The starting design is a 92-residue minibinder with three helices, modelled against the phosphatidylserine decarboxylase proenzyme of Burkholderiales, or possibly one domain of it.

Target sequence: MSLFLQKIAPRQTLTQCAGVLAASRQAWIAQPFIRWFINRYGVDMSQALHPDPADYACFNDFFTRALQPGVRPLAHADWISPVDGAVSQLGRIQQGQIVQAKGRSYTAAQLLADEQRASAYADGFFATLYLSPRDYHRIHMPCDAQLVRMSHVPGDLYSVNQATAAGIDRLFARNERLVCWFEGPHGPFVMVLVGATIVGSIATSWHGVVTPPRTGAIRHWVYGQTGSDRVSLHKGEEMGRFLLGSTVIMLMPPEAGVHWNTQWQPGSAIQMGQEMARSILA

Starting binder: QFVSSSELTDDQLDALEFAADMAEETGDDDFDDFDESKPLPGLILAARKYAKAHFRLERSRESGSDDADADLARLQRKHRTLRRALDIFNAQ

Predicted structure:
Amino acid sequence: MSLFLQKIAPRQTLTQCAGVLAASRQAWIAQPFIRWFINRYGVDMSQALHPDPADYACFNDFFTRALQPGVRPLAHADWISPVDGAVSQLGRIQQGQIVQAKGRSYTAAQLLADEQRASAYADGFFATLYLSPRDYHRIHMPCDAQLVRMSHVPGDLYSVNQATAAGIDRLFARNERLVCWFEGPHGPFVMVLVGATIVGSIATSWHGVVTPPRTGAIRHWVYGQTGSDRVSLHKGEEMGRFLLGSTVIMLMPPEAGVHWNTQWQPGSAIQMGQEMARSILA
Amino acid sequence: QFVSSSELTDDQLDALEFAADMAEETGDDDFDDFDESKPLPGLILAARKYAKAHFRLERSRESGSDDADADLARLQRKHRTLRRALDIFNAQ
């Protein structure tokens, strides 16, 4: 085996093993894994619909746990937070460049894996939203929208946190991700679900589990604007889940006129449903 | 050269700590045999033996032990066994 394959094989092997463990419904596997994870990461189960770890049949069920009704009220804002977690970075996309961390950037074209479609966002707005292992991992719509296109972009499965964002060049553009293209009341926008972590699986409410499988080629889905293929989602509606992913990236074009919540800065704690931004159109 | 712990992700290091902490000792750590007719138990055993070999190498390297080269070779064998166990599990 080549030196290169040896350097990457342990990460892929360990991720695949973690996936088998996370999906296992054998209580002698699932219960120790769930309880270890809760203790290791300090998971607060008090707002979960099912606070007792024994109620979960497998790790994946625990990780994508539902919350009690009413614990995440929706703000009256043009854009609400799609996730619980923390702001990694937010601001303007400048000449197609997106800030990853101080001294590191990547391009919208690299992130979206589509140079032509990325051009509409070259002078737009972005927010990078980090979900830590202990957070709630369902992803909700920031506004009403119609799904236009989804792309699965193969990639690496590096951990995604503040340290790796500071230390790994183009982390979000190298990791496996789903690119979801929407039309909403403030114009087009993109949600990018960046995979990472132990299992590296991403699901959407319209497709189910999108990854795995991992074929090494980009996959595309196009959705109709009318008829049975149409996918429309309301503000606050669940749109996806990380089966051990960790980052959502929002892109909006300059025409969206985005004004971020003034309390949102790198490191700010966020909860799904809170005001993320307003759009001030000309 | 096999990937060192400093080249692993934080989540992979956490998973190795979990695997190393699983309760059962199931025989000689140097033997790589497992029952291929039971893919899930076999995969768990192989993962645990890999984790033990990983932390054994870490200790040898930190202490400057003469055993570090042997411990690296053991880790490489455990990785190959874990790869095979995973392939068998995925083939069912």
């Amino acid at each position: 085996m080549s030196l290169f394959l040896q350097k990457i094989a342990p990460r892929q092997t360990l991720t695949q093993c973690a996936g088998v463990l996370a999906a296992s419904r054998q209580a002698w596997i699932a219960q120790p894994f769930i309880r270890w994870f809760i203790n290791r990461y300090g998971v607060d189960m008090s707002q979960a619909l099912h606070p007792d770890p024994a109620d979960y049949a497998c790790f994946n069920d625990f990780f994508t746990r539902a919350l009690q009704p009413g614990v995440r009220p929706l703000a009256h804002a043009d854009w609400i937070s799609p996730v619980d977690g923390a702001v990694s970075q937010l601001g303007r996309i400048q000449q197609g460049q997106i800030v990853q961390a101080k001294g590191r950037s990547y391009t919208a074209a690299q992130l979206l894996a589509d140079e032509q479609r990325a051009s509409a966002y070259a002078d737009g707005f972005f927010a990078t939203l980090y979900l830590s292992p202990r957070d709630y991992h369902r992803i909700h719509m920031p506004c009403d929208a119609q799904l236009v296109r989804m792309s699965h972009v193969p990639g690496d499965l590096y951990s995604v946190n503040q340290a790796t964002a500071a230390g790994i060049d183009r982390l979000f553009a190298r990791n496996e991700r789903l690119v979801c293209w929407f039309e909403g009341p403030h114009g087009p926008f993109v949600m990018v679900l960046v995979g990472a972590t132990i299992v590296g699986s991403i699901a959407t409410s319209w497709h189910g589990v999108v990854t795995p499988p991992r074929t090494g080629a980009i996959r595309h889905w196009v959705y109709g604007q009318t008829g049975s293929d149409r996918v429309s989602l309301h503000k606050g509606e669940e749109m996806g889940r990380f089966l051990l992913g960790s980052t959502v990236i929002m892109l909006m074009p300059p025409e969206a006129g985005v004004h971020w919540n003034t309390q949102w800065q790198p490191g700010s704690a966020i909860q799904m449903g809170q005001e993320m931004a307003r759009s001030i159109l000309a | 050269q096999f990937v060192s712990s400093s080249e692993l992700t934080d989540d992979q290091l956490d998973a190795l700590e979990f695997a190393a902490d699983m309760a059962e000792e199931t025989g000689d750590d140097d033997f790589d045999d497992f029952d291929e007719s039971k893919p899930l138990p076999g995969l768990i055993l192989a993962a645990r033996k890999y984790a033990k070999a990983h932390f054994r190498l870490e200790r040898s390297r930190e202490s400057g032990s003469d055993d570090a080269d042997a411990d690296l070779a053991r880790l490489q064998r455990k990785h190959r066994t874990l790869r095979r166990a995973l392939d068998i599990f995925n083939a069912q």

The binder lies across a largely hydrophobic, helical surface. Its first helix sets Leu16 against target Leu14 and Phe18 against target Pro32 and Trp36. Its second covers target Leu14, Cys17, Val20, Leu21 and Ile29, and its third runs from target Ala9 to Val20, with binder Arg83 hydrogen-bonding to target Thr13 and Gln16. All structures are computed, and each effect comes from comparing predicted interfaces, not from measurement.

## Mutant 1: F18I/Y50R

F18I/Y50R makes the modelled interaction much weaker. Binder Phe18 originally rests on target Pro32 and Trp36, and binder Tyr50 on target Leu14. The mutant cannot be placed reliably. Removing two aromatic rings from nonpolar partners is a plausible cause, though their shares cannot be separated.

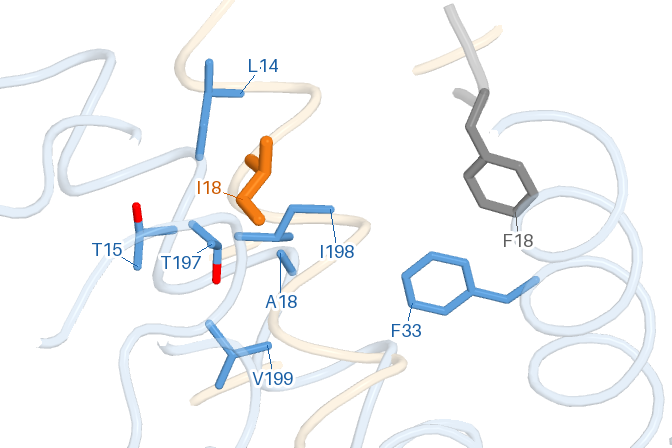
F18I overlaid on the earlier pose, with the old side chain gray, the new one orange and target residues, including Ala18, Phe33 and Ile198, blue. Dashes in these pictures mark polar contacts in a single prediction; only those that persist from model to model count as bonds in the text.

## Mutant 2: V3W/T9S/I44F

With V3W/T9S/I44F, the modelled interaction gets stronger, and this becomes the best design so far. Binder Trp3 reaches target Pro10, where valine had no stable partner, while position 9 still only grazes target Ser159. Binder Phe44 keeps target Leu21 and exchanges Ile29 for Trp28, which binder Pro41 also meets as the pose shifts. The added nonpolar contact may outweigh a lost hydrogen bond from binder Arg83 to target Gln16.

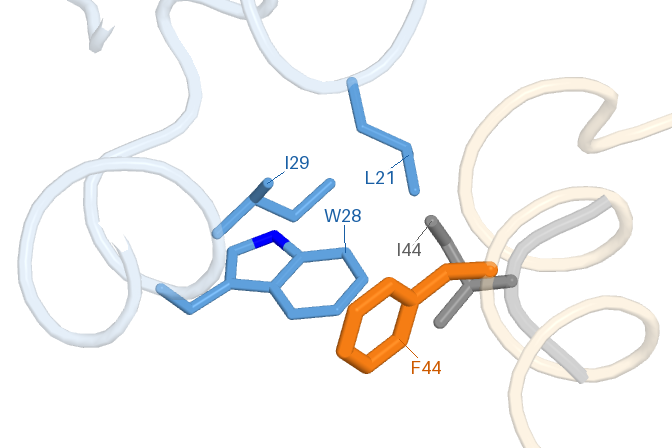
I44F beside target Leu21, Trp28 and Ile29.

## Mutant 3: F2Y

F2Y alone weakens the modelled interaction. In the best design so far, binder loop residue Phe2 lies against target Lys7, Ala9 and Pro10, whereas tyrosine holds no lasting contact. The added hydroxyl is probably hard to accommodate there.

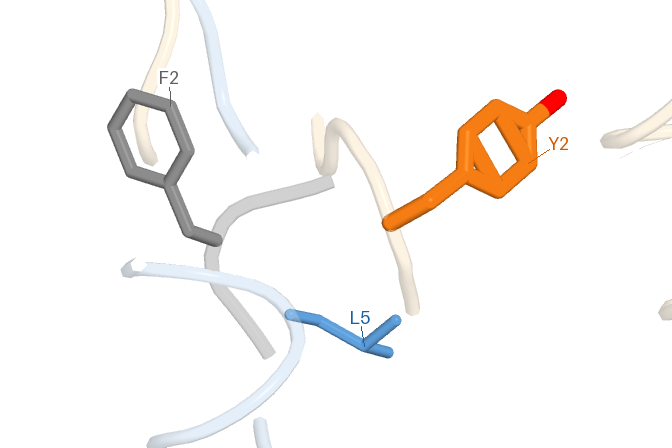
F2Y with target Leu5, the old binder overlaid on the new pose.

## Mutant 4: F44V/Y50W

The modelled interaction is weaker for F44V/Y50W. Binder Val44 touches target Trp28 and Ile29 but gives up Leu21, which both isoleucine and phenylalanine reach. Binder Trp50 stays on target Leu14, while binder Leu8 and Leu16 lose it. Valine may be too short, or tryptophan may crowd its neighbours.

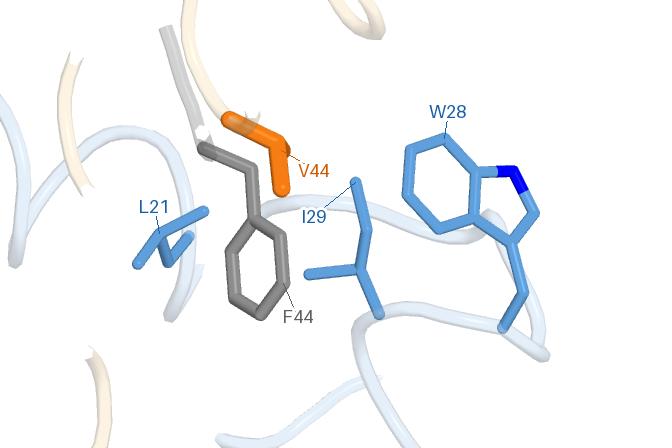
F44V among target Leu21, Trp28 and Ile29.

## Mutant 5: F2Y/L86I

F2Y/L86I leaves the modelled interaction far weaker, with no dependable pose. It alters binder Phe2, on target Lys7, Ala9 and Pro10, and binder Leu86, on target Gln16. Since F2Y alone costs less, the β-branched isoleucine probably adds a penalty in the third helix.

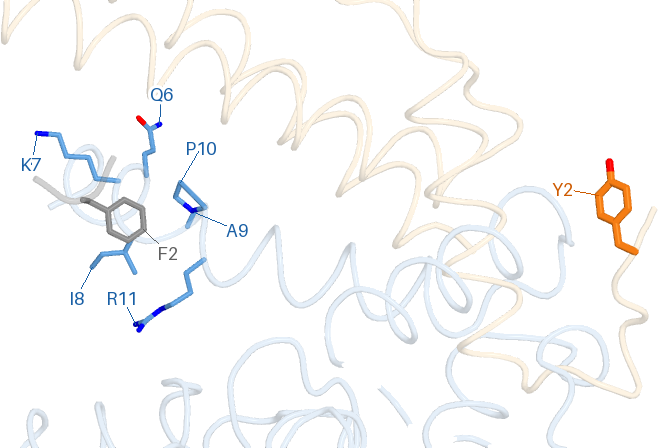
F2Y overlaid on the earlier pose, beside target Gln6 through Arg11.

## Mutant 6: D10A/A15V

D10A/A15V sharply weakens the modelled interaction, and the binder's placement becomes uncertain. Beforehand, binder Asp10 only brushes target Ser159 and Asn161, and binder Ala15 only brushes target Trp36. Such light contacts do not explain so large an effect.

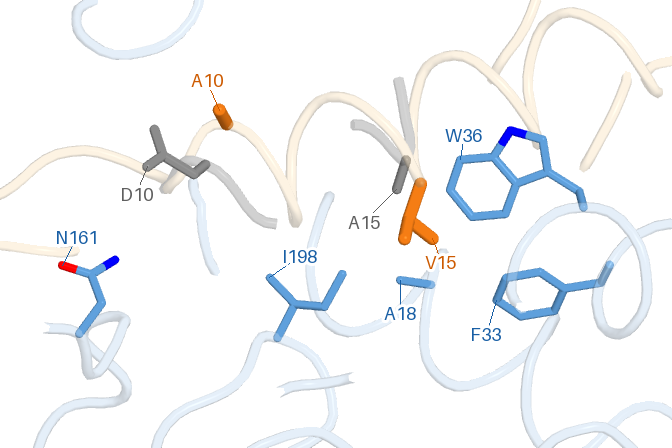
A15V and D10A with target Ala18, Phe33, Trp36, Asn161 and Ile198.

## Mutant 7: W3V/D14A

W3V/D14A strengthens the modelled interaction, and both substitutions are carried forward. The restored binder Val3 touches target Pro10 and Arg11. Binder Asp14 had leaned on target Trp36, with a salt bridge to target Arg40 and a hydrogen bond to target Tyr41; alanine merely skims this patch. The pose shifts, and binder Asp10 and the Leu8 backbone gain hydrogen bonds to target Ser159. A small, uncharged residue may let the first helix settle better, although neither substitution is tested alone.

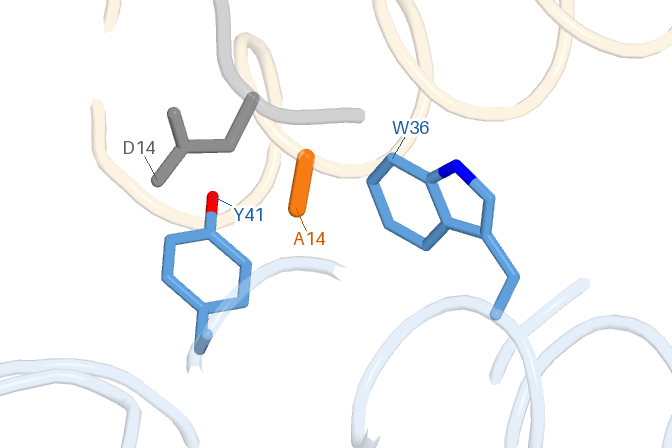
D14A near target Trp36 and Tyr41, the old binder overlaid on the new pose.

## Mutant 8: A47L

The modelled interaction grows stronger with A47L, which joins the best design so far. Binder Ala47, in the second helix, scarcely reaches target Cys17, whereas leucine sits against both Cys17 and Leu21. The longer side chain probably fills a hydrophobic gap. Elsewhere, binder Ala14 closes onto target Trp36, while binder Ser9 leaves target Leu157.

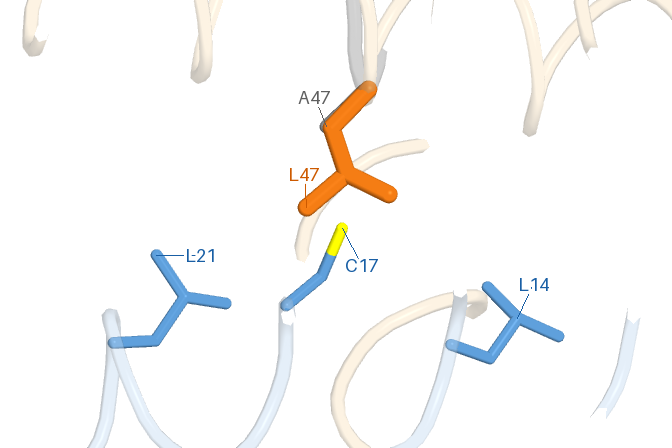
A47L with target Leu14, Cys17 and Leu21.

## Mutant 9: Q12S/A14I/H79I

Q12S/A14I/H79I gives a much weaker modelled interaction and no trustworthy pose. Binder Gln12 had hydrogen-bonded to target Thr15 and the target Arg11 backbone, and binder His79 to target Thr13. Serine may be too short to replace glutamine, and the Ile79 side chain cannot hydrogen-bond. Binder Ile14 may also be too bulky beside target Trp36.

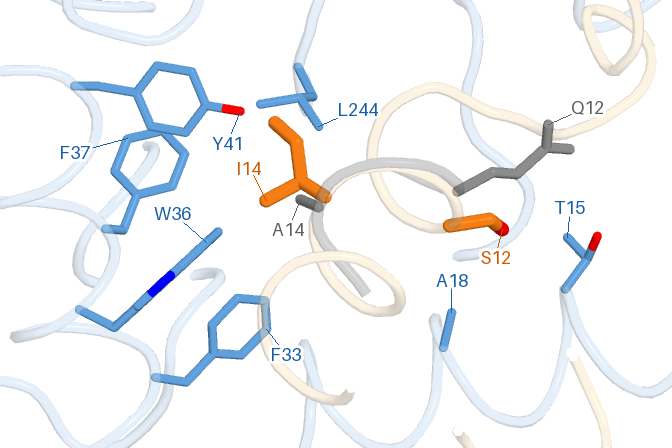
A14I and Q12S among target residues including Thr15, Phe33, Trp36 and Tyr41.

## Mutant 10: E17G/D69E/H79Y

After E17G/D69E/H79Y, the modelled interaction is essentially unchanged, and the mutant is not kept. Binder Tyr79 preserves histidine's contacts with target Pro10 and Thr13 and adds a hydrogen bond to the target Ala9 backbone. Binder Gly17 loses glutamate's salt bridge to target Arg40 and most of its contact with target Trp36, while binder position 69 has no consistent partner either way. The effects may be small or may cancel.

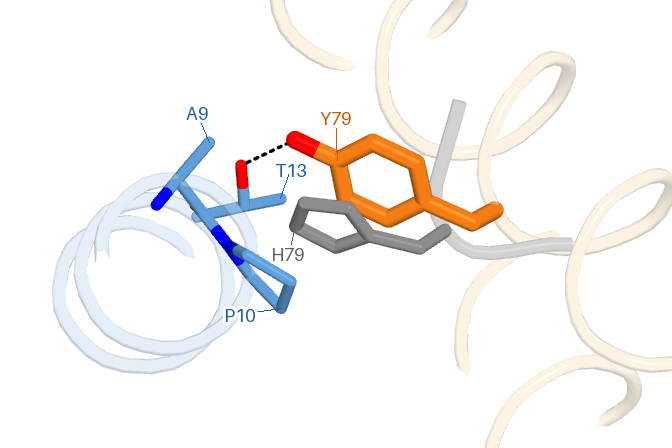
H79Y beside target Ala9, Pro10 and Thr13.

## Mutant 11: L16K/Y50I/H79I

The modelled interaction becomes far weaker with L16K/Y50I/H79I, and no reliable arrangement emerges. Binder Tyr50 had covered target Leu14, with binder Leu16 at its fringe, so a smaller side chain and a new charge may suit that patch poorly. H79I again removes a group that hydrogen-bonds to target Thr13.

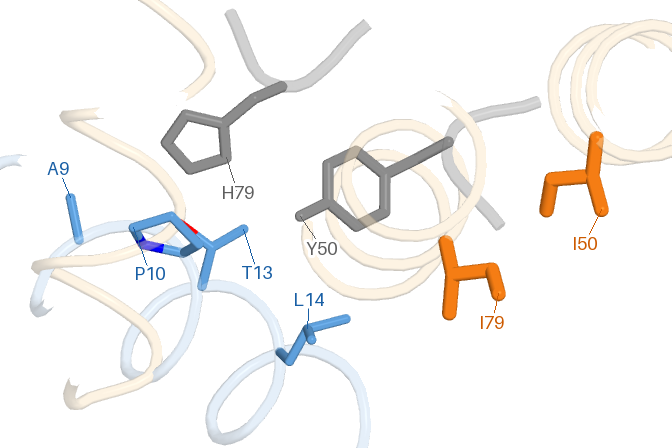
H79I and Y50I overlaid on the earlier pose, with target Ala9, Pro10, Thr13 and Leu14.

## Mutant 12: L8D/F18Y

L8D/F18Y yields a weaker modelled interaction. Binder Asp8 loses leucine's contact with target Leu14, and binder Tyr18 keeps target Pro32, Phe33 and Trp36 but not Leu21. The pose shifts, taking binder Val3 off target Lys7, Pro10 and Arg11. Both substitutions add polarity opposite hydrophobic residues, a likely reason for the loss.

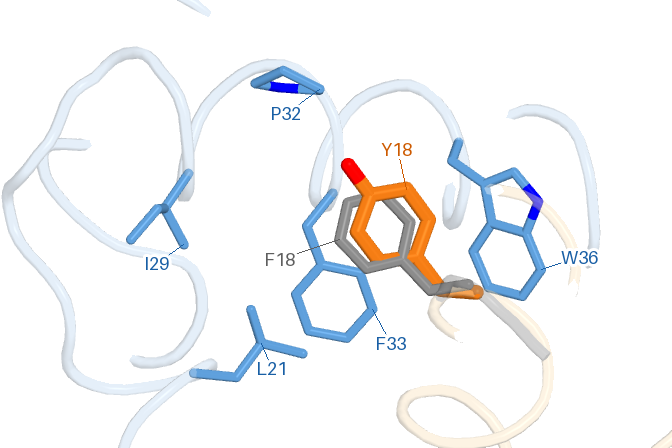
F18Y with target Leu21, Ile29, Pro32, Phe33 and Trp36.

## Mutant 13: Q12A/F18E

With Q12A/F18E, the modelled interaction gets much weaker, and the binder adopts a different pose. Binder Ala12 lacks glutamine's hydrogen bonds and only grazes target Trp36, while binder Glu18 finds no stable partner. A carboxylate is presumably a poor match for the nonpolar patch that phenylalanine occupied.

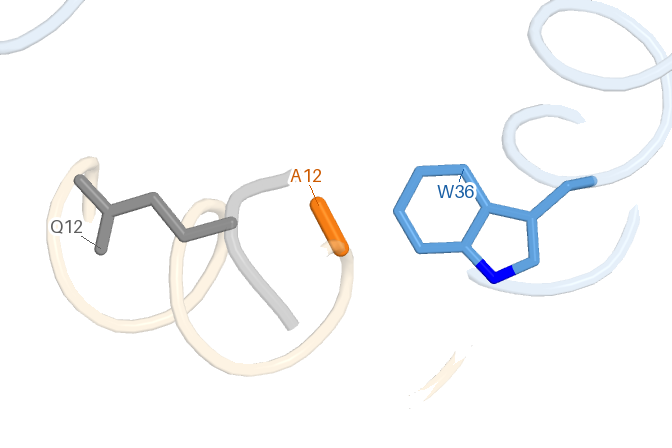
Q12A near target Trp36, the old binder overlaid on the new pose.

## Mutant 14: D11E/L86P

D11E/L86P makes the modelled interaction weaker. Binder Glu11 retains target Thr197 and Leu244 but loses Ala18. Binder Leu86 had rested on target Thr13 and Gln16, and proline hardly reaches the latter. Proline may also distort the third helix, consistent with binder Phe89 leaving target Val20.

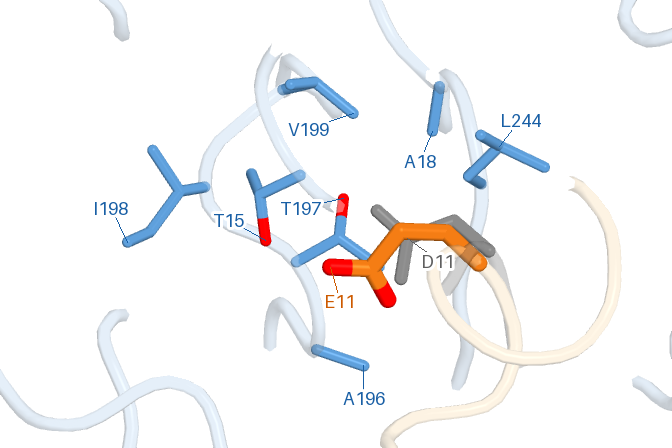
D11E among target residues including Ala18, Thr197 and Leu244.

## Mutant 15: E7Y/L8Y/F18W

E7Y/L8Y/F18W greatly weakens the modelled interaction. Binder Tyr7 gives up glutamate's salt bridges to target Lys7 and Arg11, binder Tyr8 leaves target Leu14, and binder Trp18 loses target Pro32. In the shifted pose, both tyrosines find new partners, including target Gln6, but these apparently do not compensate.

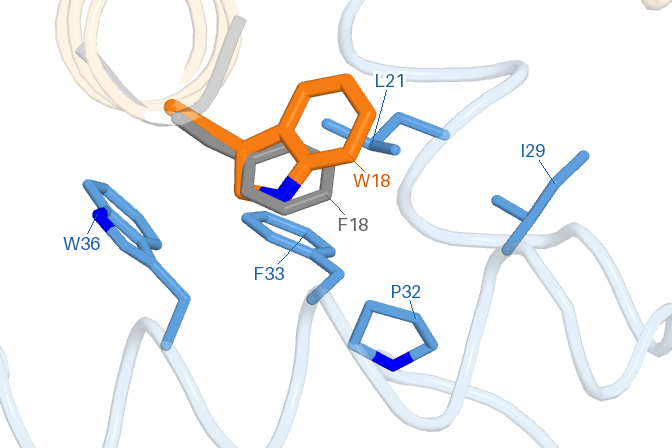
F18W with target Leu21, Ile29, Pro32, Phe33 and Trp36.

## The final design

The best design overall is mutant 8, which differs from the start by T9S/D14A/I44F/A47L. Its modelled interaction is much stronger than that of the start, and its interface is predicted with confidence.

Final binder: QFVSSSELSDDQLAALEFAADMAEETGDDDFDDFDESKPLPGLFLALRKYAKAHFRLERSRESGSDDADADLARLQRKHRTLRRALDIFNAQ

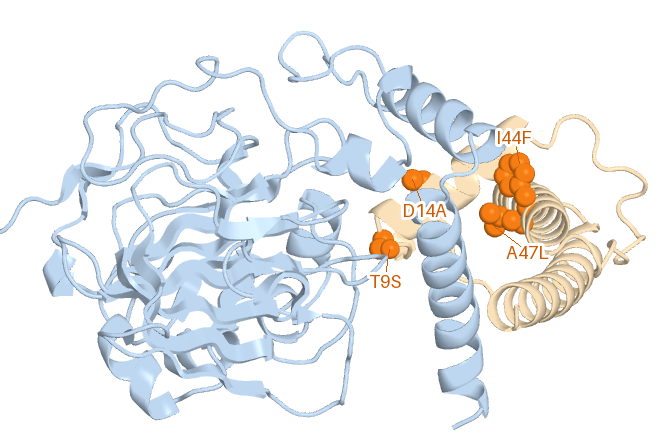
The final complex, with the target pale blue, the binder pale orange and side chains that differ from the start as orange spheres.

## What the target favors

The predictions favor hydrophobic cover for the target's helices. Binder Phe18 meets target Leu21, Pro32, Phe33 and Trp36, binder Phe44 and Leu47 converge on target Leu21, and binder Leu8 and Tyr50 share target Leu14. In the binder's third helix, Leu82, Leu86 and Phe89 extend this surface. Only the gain from Leu47 is isolated by a single substitution.

Around this core, the favored design has matched polar groups: binder Glu7 for target Lys7 and Arg11, binder Asp10 for target Ser159, and binder Gln12 for target Thr15. Binder position 79 appears to suit a ring that can hydrogen-bond, either histidine or tyrosine, and positions 14 and 15 appear to suit alanine.

Mostly on the evidence of combined substitutions, the predictions argue against charge at binder positions 8, 18 and 50, any of the tested replacements for Phe18, a shorter side chain at 12, β-branched residues at 14, 15, 79 and 86, and proline at 86.